Nanobody substitutions against the ribonuclease P protein component

The target is the protein component of ribonuclease P: MLKLKTKSEFLKVYNQGEKHFGYFQLIYFKKNNLNENRLGVVASKKTGNAVCRNKLKRLFRENFRKQDENLKQGYDIVFIAKKNAGEQFKTLSLSMIEKDSVKIFKRAKMFL

The starting binder is a nanobody: QVQLQESGGGLVQPGGSLRLSCAASGFTLSENNMYWVRQAPEKGLEWVSTIISDIDKIYYKDSVKGRFTVSRDNAKNTLYLQMNSLKPEDAAQYYCAKEPPGSRRGGIEYLSRGQGTQVTVSS

Folding the sequences together gives this model.
Amino acid sequence: MLKLKTKSEFLKVYNQGEKHFGYFQLIYFKKNNLNENRLGVVASKKTGNAVCRNKLKRLFRENFRKQDENLKQGYDIVFIAKKNAGEQFKTLSLSMIEKDSVKIFKRAKMFL
Amino acid sequence: QVQLQESGGGLVQPGGSLRLSCAASGFTLSENNMYWVRQAPEKGLEWVSTIISDIDKIYYKDSVKGRFTVSRDNAKNTLYLQMNSLKPEDAAQYYCAKEPPGSRRGGIEYLSRGQGTQVTVSS
């Protein structure tokens, strides 16, 4: 699983990518020059405390790992937690994040 | 109706300072990603700074980092660009910009901009 690492890589996604909204998350997509997708996961302090943010980032990574083989390749993909995901983080499950992201992937035409 | 109005431009000597303002109406500035961009005569639009409200982070073009500072006054719904140690290459029409509601496609050229404010740097 390839990951975005540098501020410059994230900045290019924010400035040049497509942004799509779900209920719990928003996702940026930007074509890269590789044959694989790269993952970024973000939960800011306005989302919640460290326990909340770490859970949300884990759910995003698990969802990406499960979904990646069904997605178009060659994109930098950044998952960002929304405030309402933080408000519900104790009951939020992988299946809820997955269902939310599938709607986003369909709108963005990201499925193979 | 979304409206952006830039002000605070002018003529300064190299090494001088200016503070640009961007008054916003029709939307809440702190809930939207915002941009500072600039355009010199007969040149394309150049990115200066991005304010990502989604994650409360501010990014700067390398050539202005350390000299330019973005800030917000949420009570006045106003974005600022403090420009210090100005150089001749900073001379341009400066715009603040907001991305449209919902999904965004393409580059910075498709952002909603104000009319801009002129910054001139000469001795």

Residues are numbered sequentially along each chain, not by an antibody scheme. All structures and outcomes here come from a predictive model rather than measurement, and real binding may differ.

The site spans helix and strand surfaces. The binder's CDR2 lies against target L11, Y14, L26, V42 and I80, while its CDR3 reaches target E18, K19 and H20. CDR1 hydrogen bonds to target Y28, and framework W47 rests on target L11. Each mutant is compared with its parent, the best design so far, and its substitutions are kept only if it ranks better.

What does D54G do in CDR2?

Prediction: The mutant ranks far worse. The parent's D54 forms a salt bridge with target K19, hydrogen bonds to target Y28 and touches target L26. The mutant cannot be placed reliably on the target. Glycine removes the side chain and may also loosen the loop.

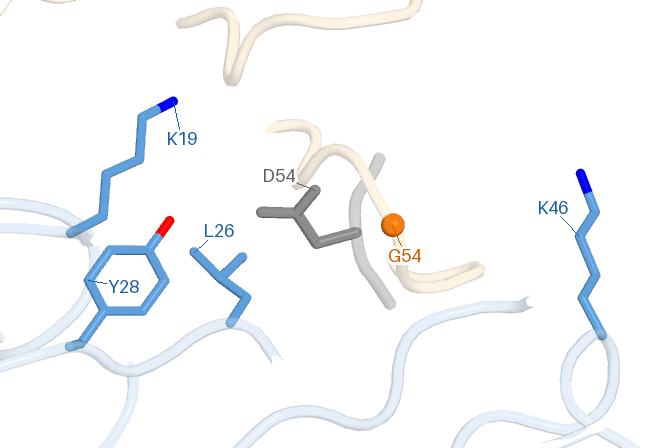
D54G beside target K19, L26 and Y28, with the old side chain in gray, the new residue in orange and the target's residues in blue. Here and below, any dashes link polar atoms that lie close in one sampled model; the text goes by what most predictions agree on, which may be fewer bonds.

How do I52W and I55W fare together in CDR2?

Prediction: Predicted affinity decreases sharply. Both isoleucines lie against target Y14, and I55 also meets target V42 and I80. No dependable complex emerges for the mutant. The tryptophans may be too bulky for this surface, though either alone could be responsible.

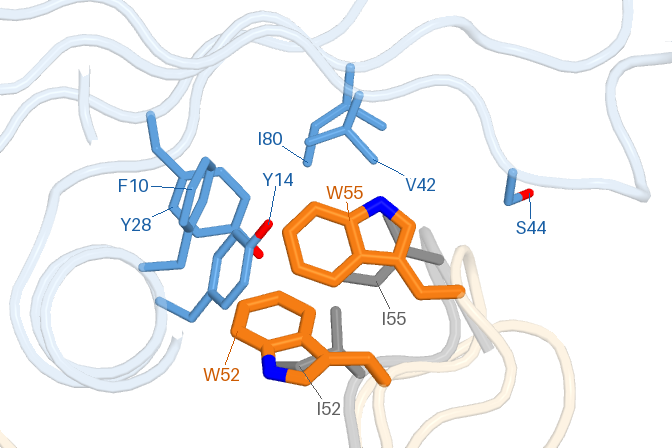
I52W and I55W overlaid on the parent's pose, near target Y14, V42 and I80.

What follows from D54F?

Prediction: It is expected to hurt. Phenylalanine packs against target F21 and L26 but gives up aspartate's bonds to target K19 and Y28. Binder R72 also comes near target K46, another positive charge. The ring's packing apparently does not repay these costs.

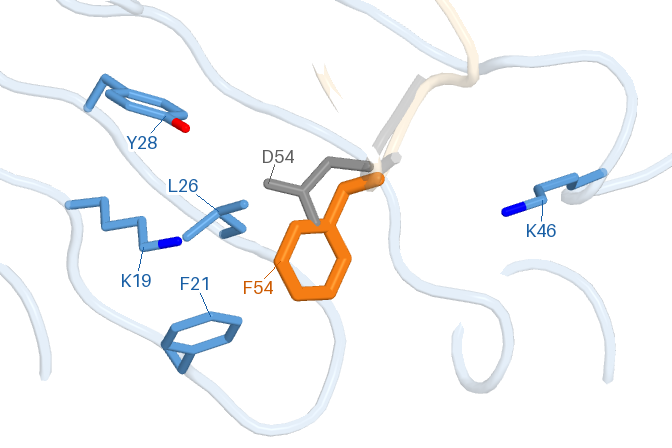
D54F among target K19, F21, L26 and Y28.

What happens with N33A in CDR1 and I55L in CDR2?

Prediction: The pair ranks far worse. Alanine cannot make N33's hydrogen bond to target Y28, and leucine reshapes the side chain facing target Y14, V42 and I80. The mutant's placement is uncertain, and the two effects cannot be separated.

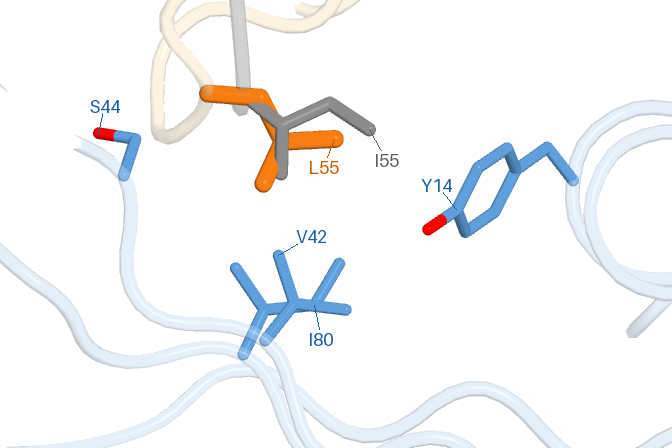
I55L with target Y14, V42 and I80.

How does R104T in CDR3 compare with the parent?

Prediction: It is expected to hurt badly. R104 hydrogen bonds to the backbone of target Y14, whereas the shorter threonine rests on target H20. Binder W47 gains contact with target N15, but binder D54 loses its bonds to target K19 and Y28, and binder I55 leaves target I80. This suggests that R104 helps seat CDR2 as well as its own loop.

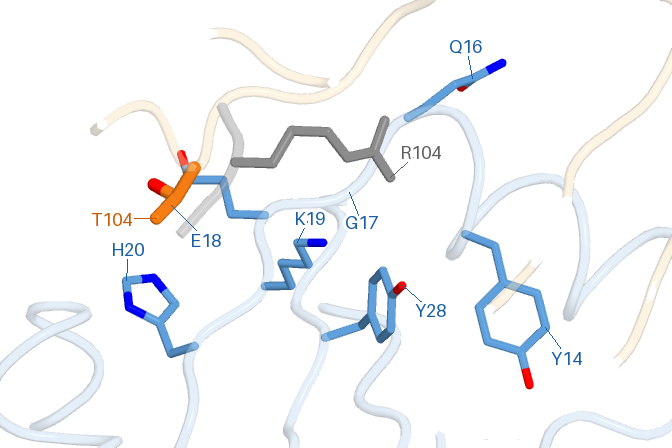
R104T near target Y14, K19 and H20.

What about R104D with R105Y?

Prediction: Predicted affinity decreases greatly. The substitutions remove both the arginine that bonds to the backbone of target Y14 and the one that pairs with target E18. No trustworthy pose results, but turning a positive segment negative beside a glutamate is plausibly unfavorable.

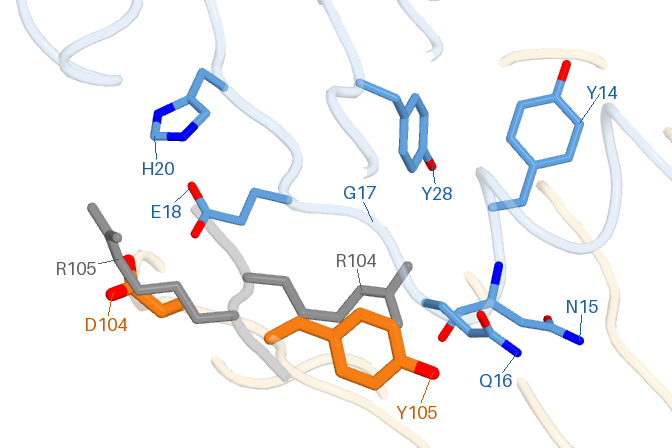
R104D and R105Y overlaid on the parent's pose, near target Y14, E18 and H20.

What is the effect of Y59W in CDR2 with G106L in CDR3?

Prediction: This mutant ranks worse. Tryptophan keeps tyrosine's packing with target L11 and Y14 but loses target K7. Leucine meets target G17, where glycine only grazes target N15 and Q16. Either the lost contact or the added bulk could account for the result.

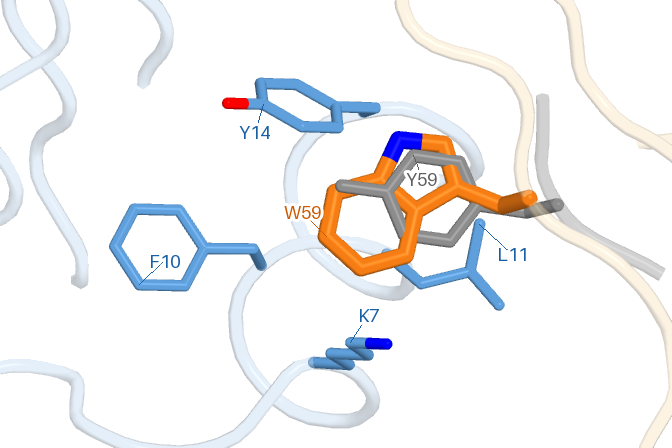
Y59W beside target K7, L11 and Y14.

How does D54I fare?

Prediction: The mutant ranks better. Isoleucine gives up the bonds to target K19 and Y28, keeps target L26, and adds packing with target I80 and K82. Binder I55 loses target I80, while binder R104 settles against target H20 and binder G106 makes a backbone hydrogen bond with target G17. Given the glycine and phenylalanine results, this spot seems to suit a nonpolar side chain of moderate size. D54I is carried forward.

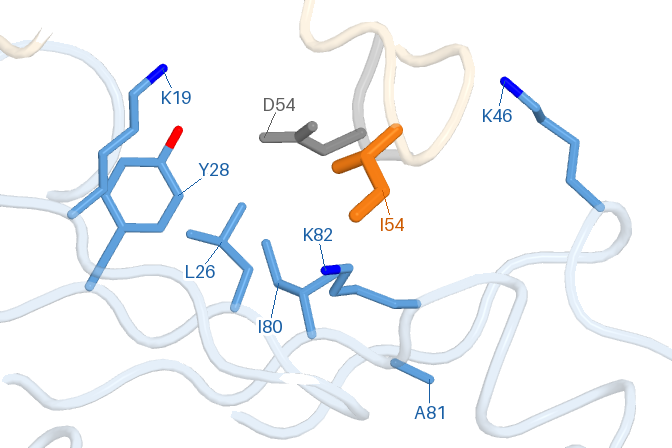
D54I among target K19, L26, Y28, I80 and K82.

What do E99D and S103T do in CDR3?

Prediction: Predicted affinity increases. The shorter aspartate keeps the packing and salt bridge with target K19. Threonine lies against target H20, whereas this parent's serine only brushes target K19. Binder R104 trades its packing on target H20 for hydrogen bonds to the backbone of target Y14 and G17, and binder I54 gains a backbone hydrogen bond to target S44. Binder G106 and G107 lose their backbone bonds to the target. The loop seems to settle more favorably, though neither substitution can be credited alone. Both join D54I in the parent.

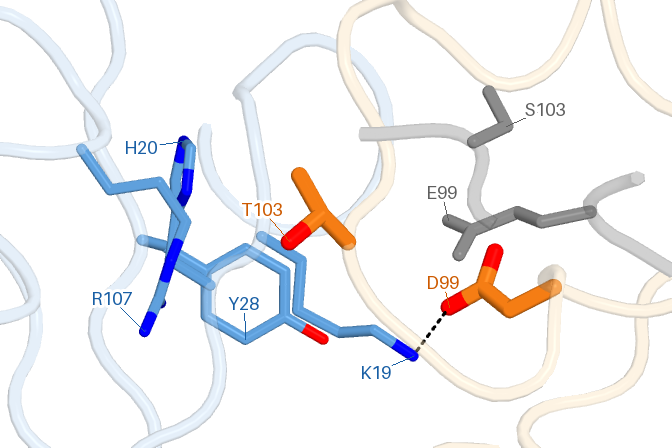
E99D and S103T beside target K19 and H20.

What comes of R105V with G107Y?

Prediction: Together they are expected to hurt considerably. Valine touches target G17 and K19 but cannot replace the salt bridge to target E18. Tyrosine leans on target Q16, which glycine hardly reaches. Among other shifts, binder R104 loses its bond to target Y14 and binder I54 its bond to target S44. The new packing appears a poor exchange for these polar contacts.

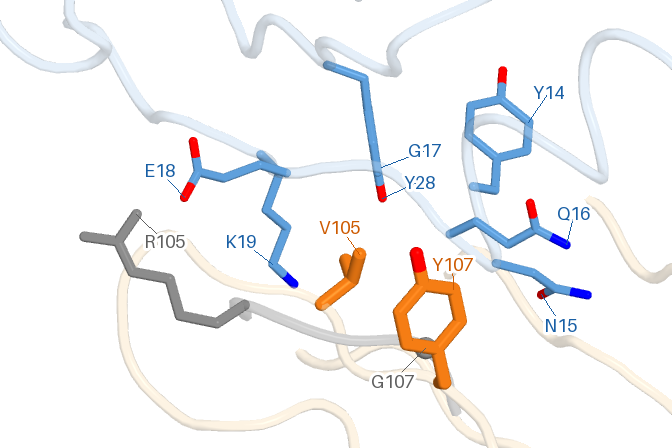
R105V and G107Y near target Q16, G17, E18 and K19, with the parent overlaid on the mutant's pose.

How do G102I and G106L compare with the parent?

Prediction: They rank far worse. The glycines sit lightly beside target G17, E18 and K19, and neither larger side chain finds a lasting contact. Binder W47, I54 and R104 lose their links to target N15, S44 and G17, respectively. An altered CDR3 shape is a possible cause.

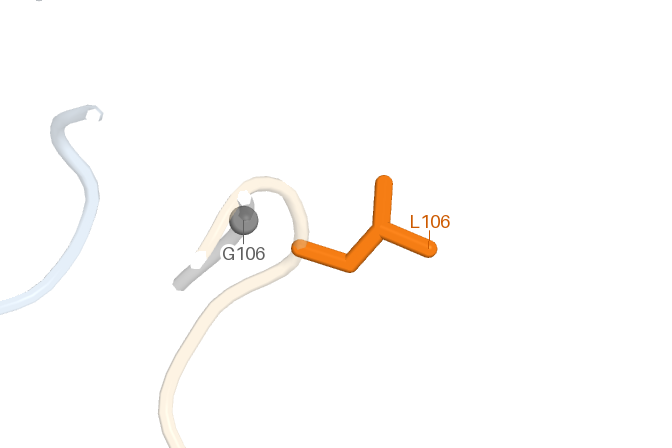
G106L, with no target residue near enough to be shown.

What happens with I54E and G107L?

Prediction: Predicted affinity decreases. Glutamate retains the contact with target L26 and the backbone bond to target S44, but loses isoleucine's packing with target I80 and K82. Leucine adds packing against target Q16. A charged group probably suits the patch around target I80 less well, although the leucine may share the blame.

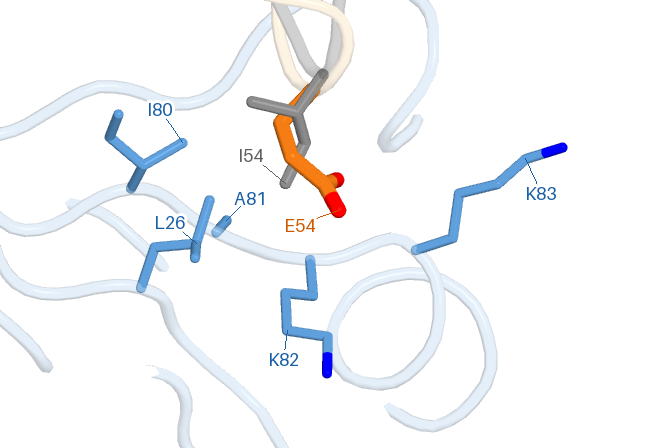
I54E beside target L26, I80 and K82.

What is expected of Y59R with D99F?

Prediction: The combination ranks far worse. In the parent, Y59 covers target L11 and Y14, and D99 pairs with target K19. The mutant has no convincing docked arrangement. It puts a charge where a ring packs and a ring where a charge pairs, and either mismatch could be costly.

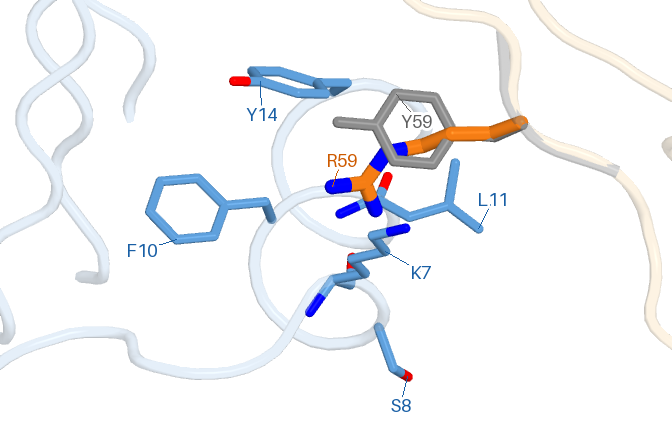
Y59R overlaid on the parent's pose, near target K7, L11 and Y14.

How do I55Q and G107Y fare?

Prediction: Predicted affinity decreases steeply. I55 packs with target Y14, V42 and S44; glutamine keeps the first two and hydrogen bonds to target Y14. Tyrosine again meets target Q16, and binder R104 and R105 gain some packing, but binder I54 leaves target L26. A polar amide may sit poorly on this nonpolar surface, or position 107 may need glycine. The contacts alone do not explain so large a drop.

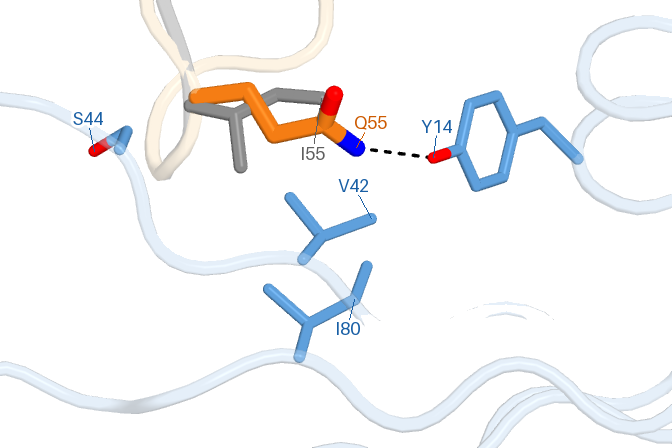
I55Q with target Y14, V42 and S44.

What does G106T do?

Prediction: It ranks worse. Glycine scarcely contacts target G17 and E18, while threonine hydrogen bonds to the backbone of target G17 through both its side chain and its own backbone. However, binder R104 loses its bonds to target Y14 and G17, and binder I54 its bond to target S44. The new bonds seem to come at the expense of existing ones.

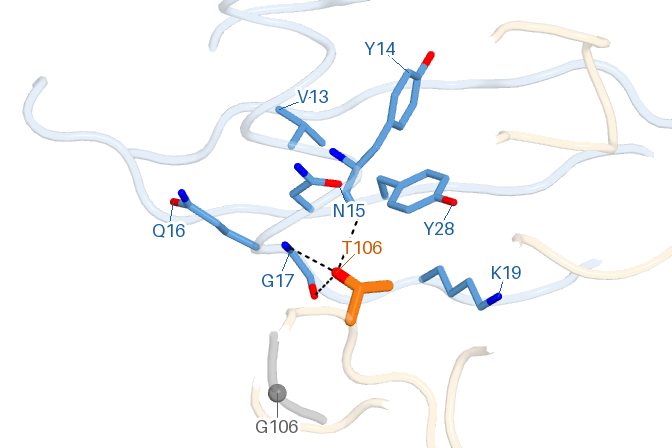
G106T near target Y14, Q16 and G17, with the parent overlaid on the mutant's pose.

What follows from R105D with I108V in CDR3?

Prediction: The pair is expected to hurt greatly. Aspartate puts a negative charge beside target E18 in place of a salt bridge. Valine all but loses target N15, which I108 holds by packing and a backbone hydrogen bond. Binder R104 also loses its bonds to the backbone of target G17 and K19. Charge repulsion and a loosened loop may both contribute.

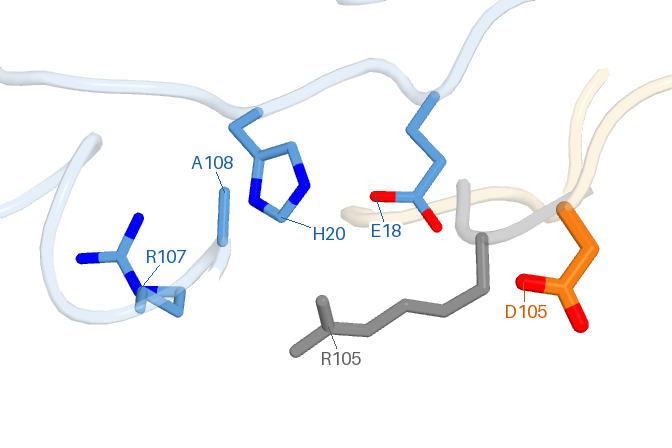
R105D near target E18, H20 and R107.

What about I54E with T103S?

Prediction: This mutant ranks far worse. Glutamate keeps only target L26, losing target I80, K82 and S44. Serine stays against target H20 and adds a hydrogen bond to it. Binder I108 lets go of target N15, whose backbone now bonds to binder R104. Both mutants carrying I54E fall behind, which suggests that glutamate is unfavorable here, though it is never tested alone.

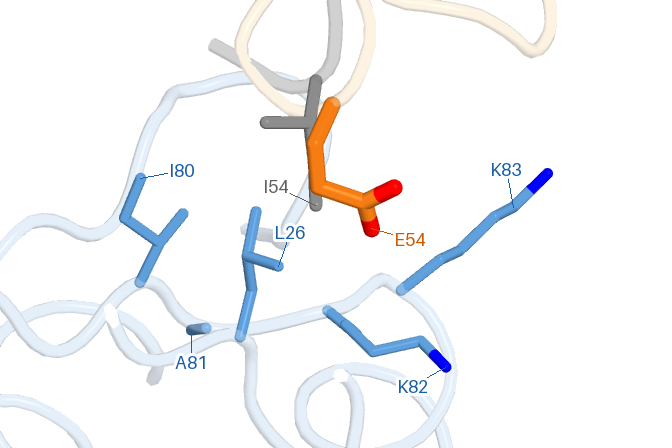
I54E with target L26, I80, A81 and K82.

What is the effect of P100R with G106T in CDR3?

Prediction: The pair is expected to help. Threonine hydrogen bonds to the backbone of target Y14, Q16 and G17 and packs against target K19, a much closer engagement than glycine's. P100 only skims target K19, and its arginine replacement has no stable target contact. Binder R104 gains contacts with target K19 and H20, and binder Y59 with target K7, while binder W47, I54 and T103 lose theirs with target N15, S44 and H20, respectively. Since G106T alone ranks worse against the same parent, P100R makes the difference in this pairing. Replacing proline may free the loop to seat the threonine, but the effect of P100R by itself is unknown. Both substitutions are kept.

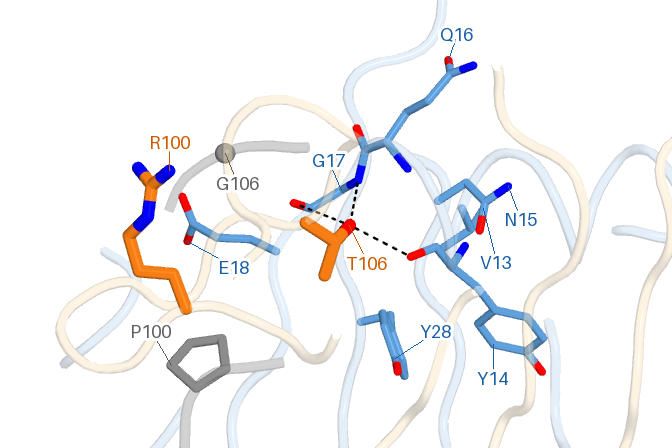
P100R and G106T with target Y14, Q16 and G17, the parent overlaid on the mutant's pose.

The best design overall carries D54I, E99D, P100R, S103T and G106T. It ranks far better than the starting nanobody, and its interface is predicted with confidence.

Its sequence is: QVQLQESGGGLVQPGGSLRLSCAASGFTLSENNMYWVRQAPEKGLEWVSTIISIIDKIYYKDSVKGRFTVSRDNAKNTLYLQMNSLKPEDAAQYYCAKDRPGTRRTGIEYLSRGQGTQVTVSS

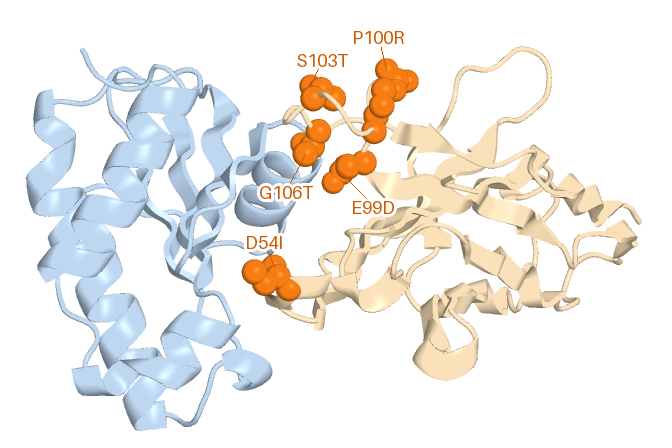
The final complex, with the target in pale blue, the binder in pale orange and the side chains that differ from the start as orange spheres.

Against this target, the predictions favor a CDR2 built around nonpolar packing. Binder I52 and I55 and the ring of Y59 gather around target Y14, and binder I54 covers target L26, I80 and K82. The evidence is clearest at position 54, where isoleucine outranks aspartate, and phenylalanine and glycine fall below it. Binder N33 and T50 retain hydrogen bonds to target Y28 and N15, though their individual worth is untested.

In CDR3 the predictions favor matched charges and hydrogen bonds to the target's backbone: an acid at binder position 99 for target K19, arginine at 105 for target E18, and arginine at 104 along the neighboring backbone. Threonine at 103 is favored in company with D99, and threonine at 106 only when P100R accompanies it.

They disfavor shortening binder R104 to threonine. On the less direct evidence of paired substitutions, they also disfavor tryptophans at 52 and 55, glutamate at 54, an acid facing target E18, and bulky residues in place of the glycines at 102, 106 and 107. A new contact is best judged alongside those it displaces elsewhere in the interface.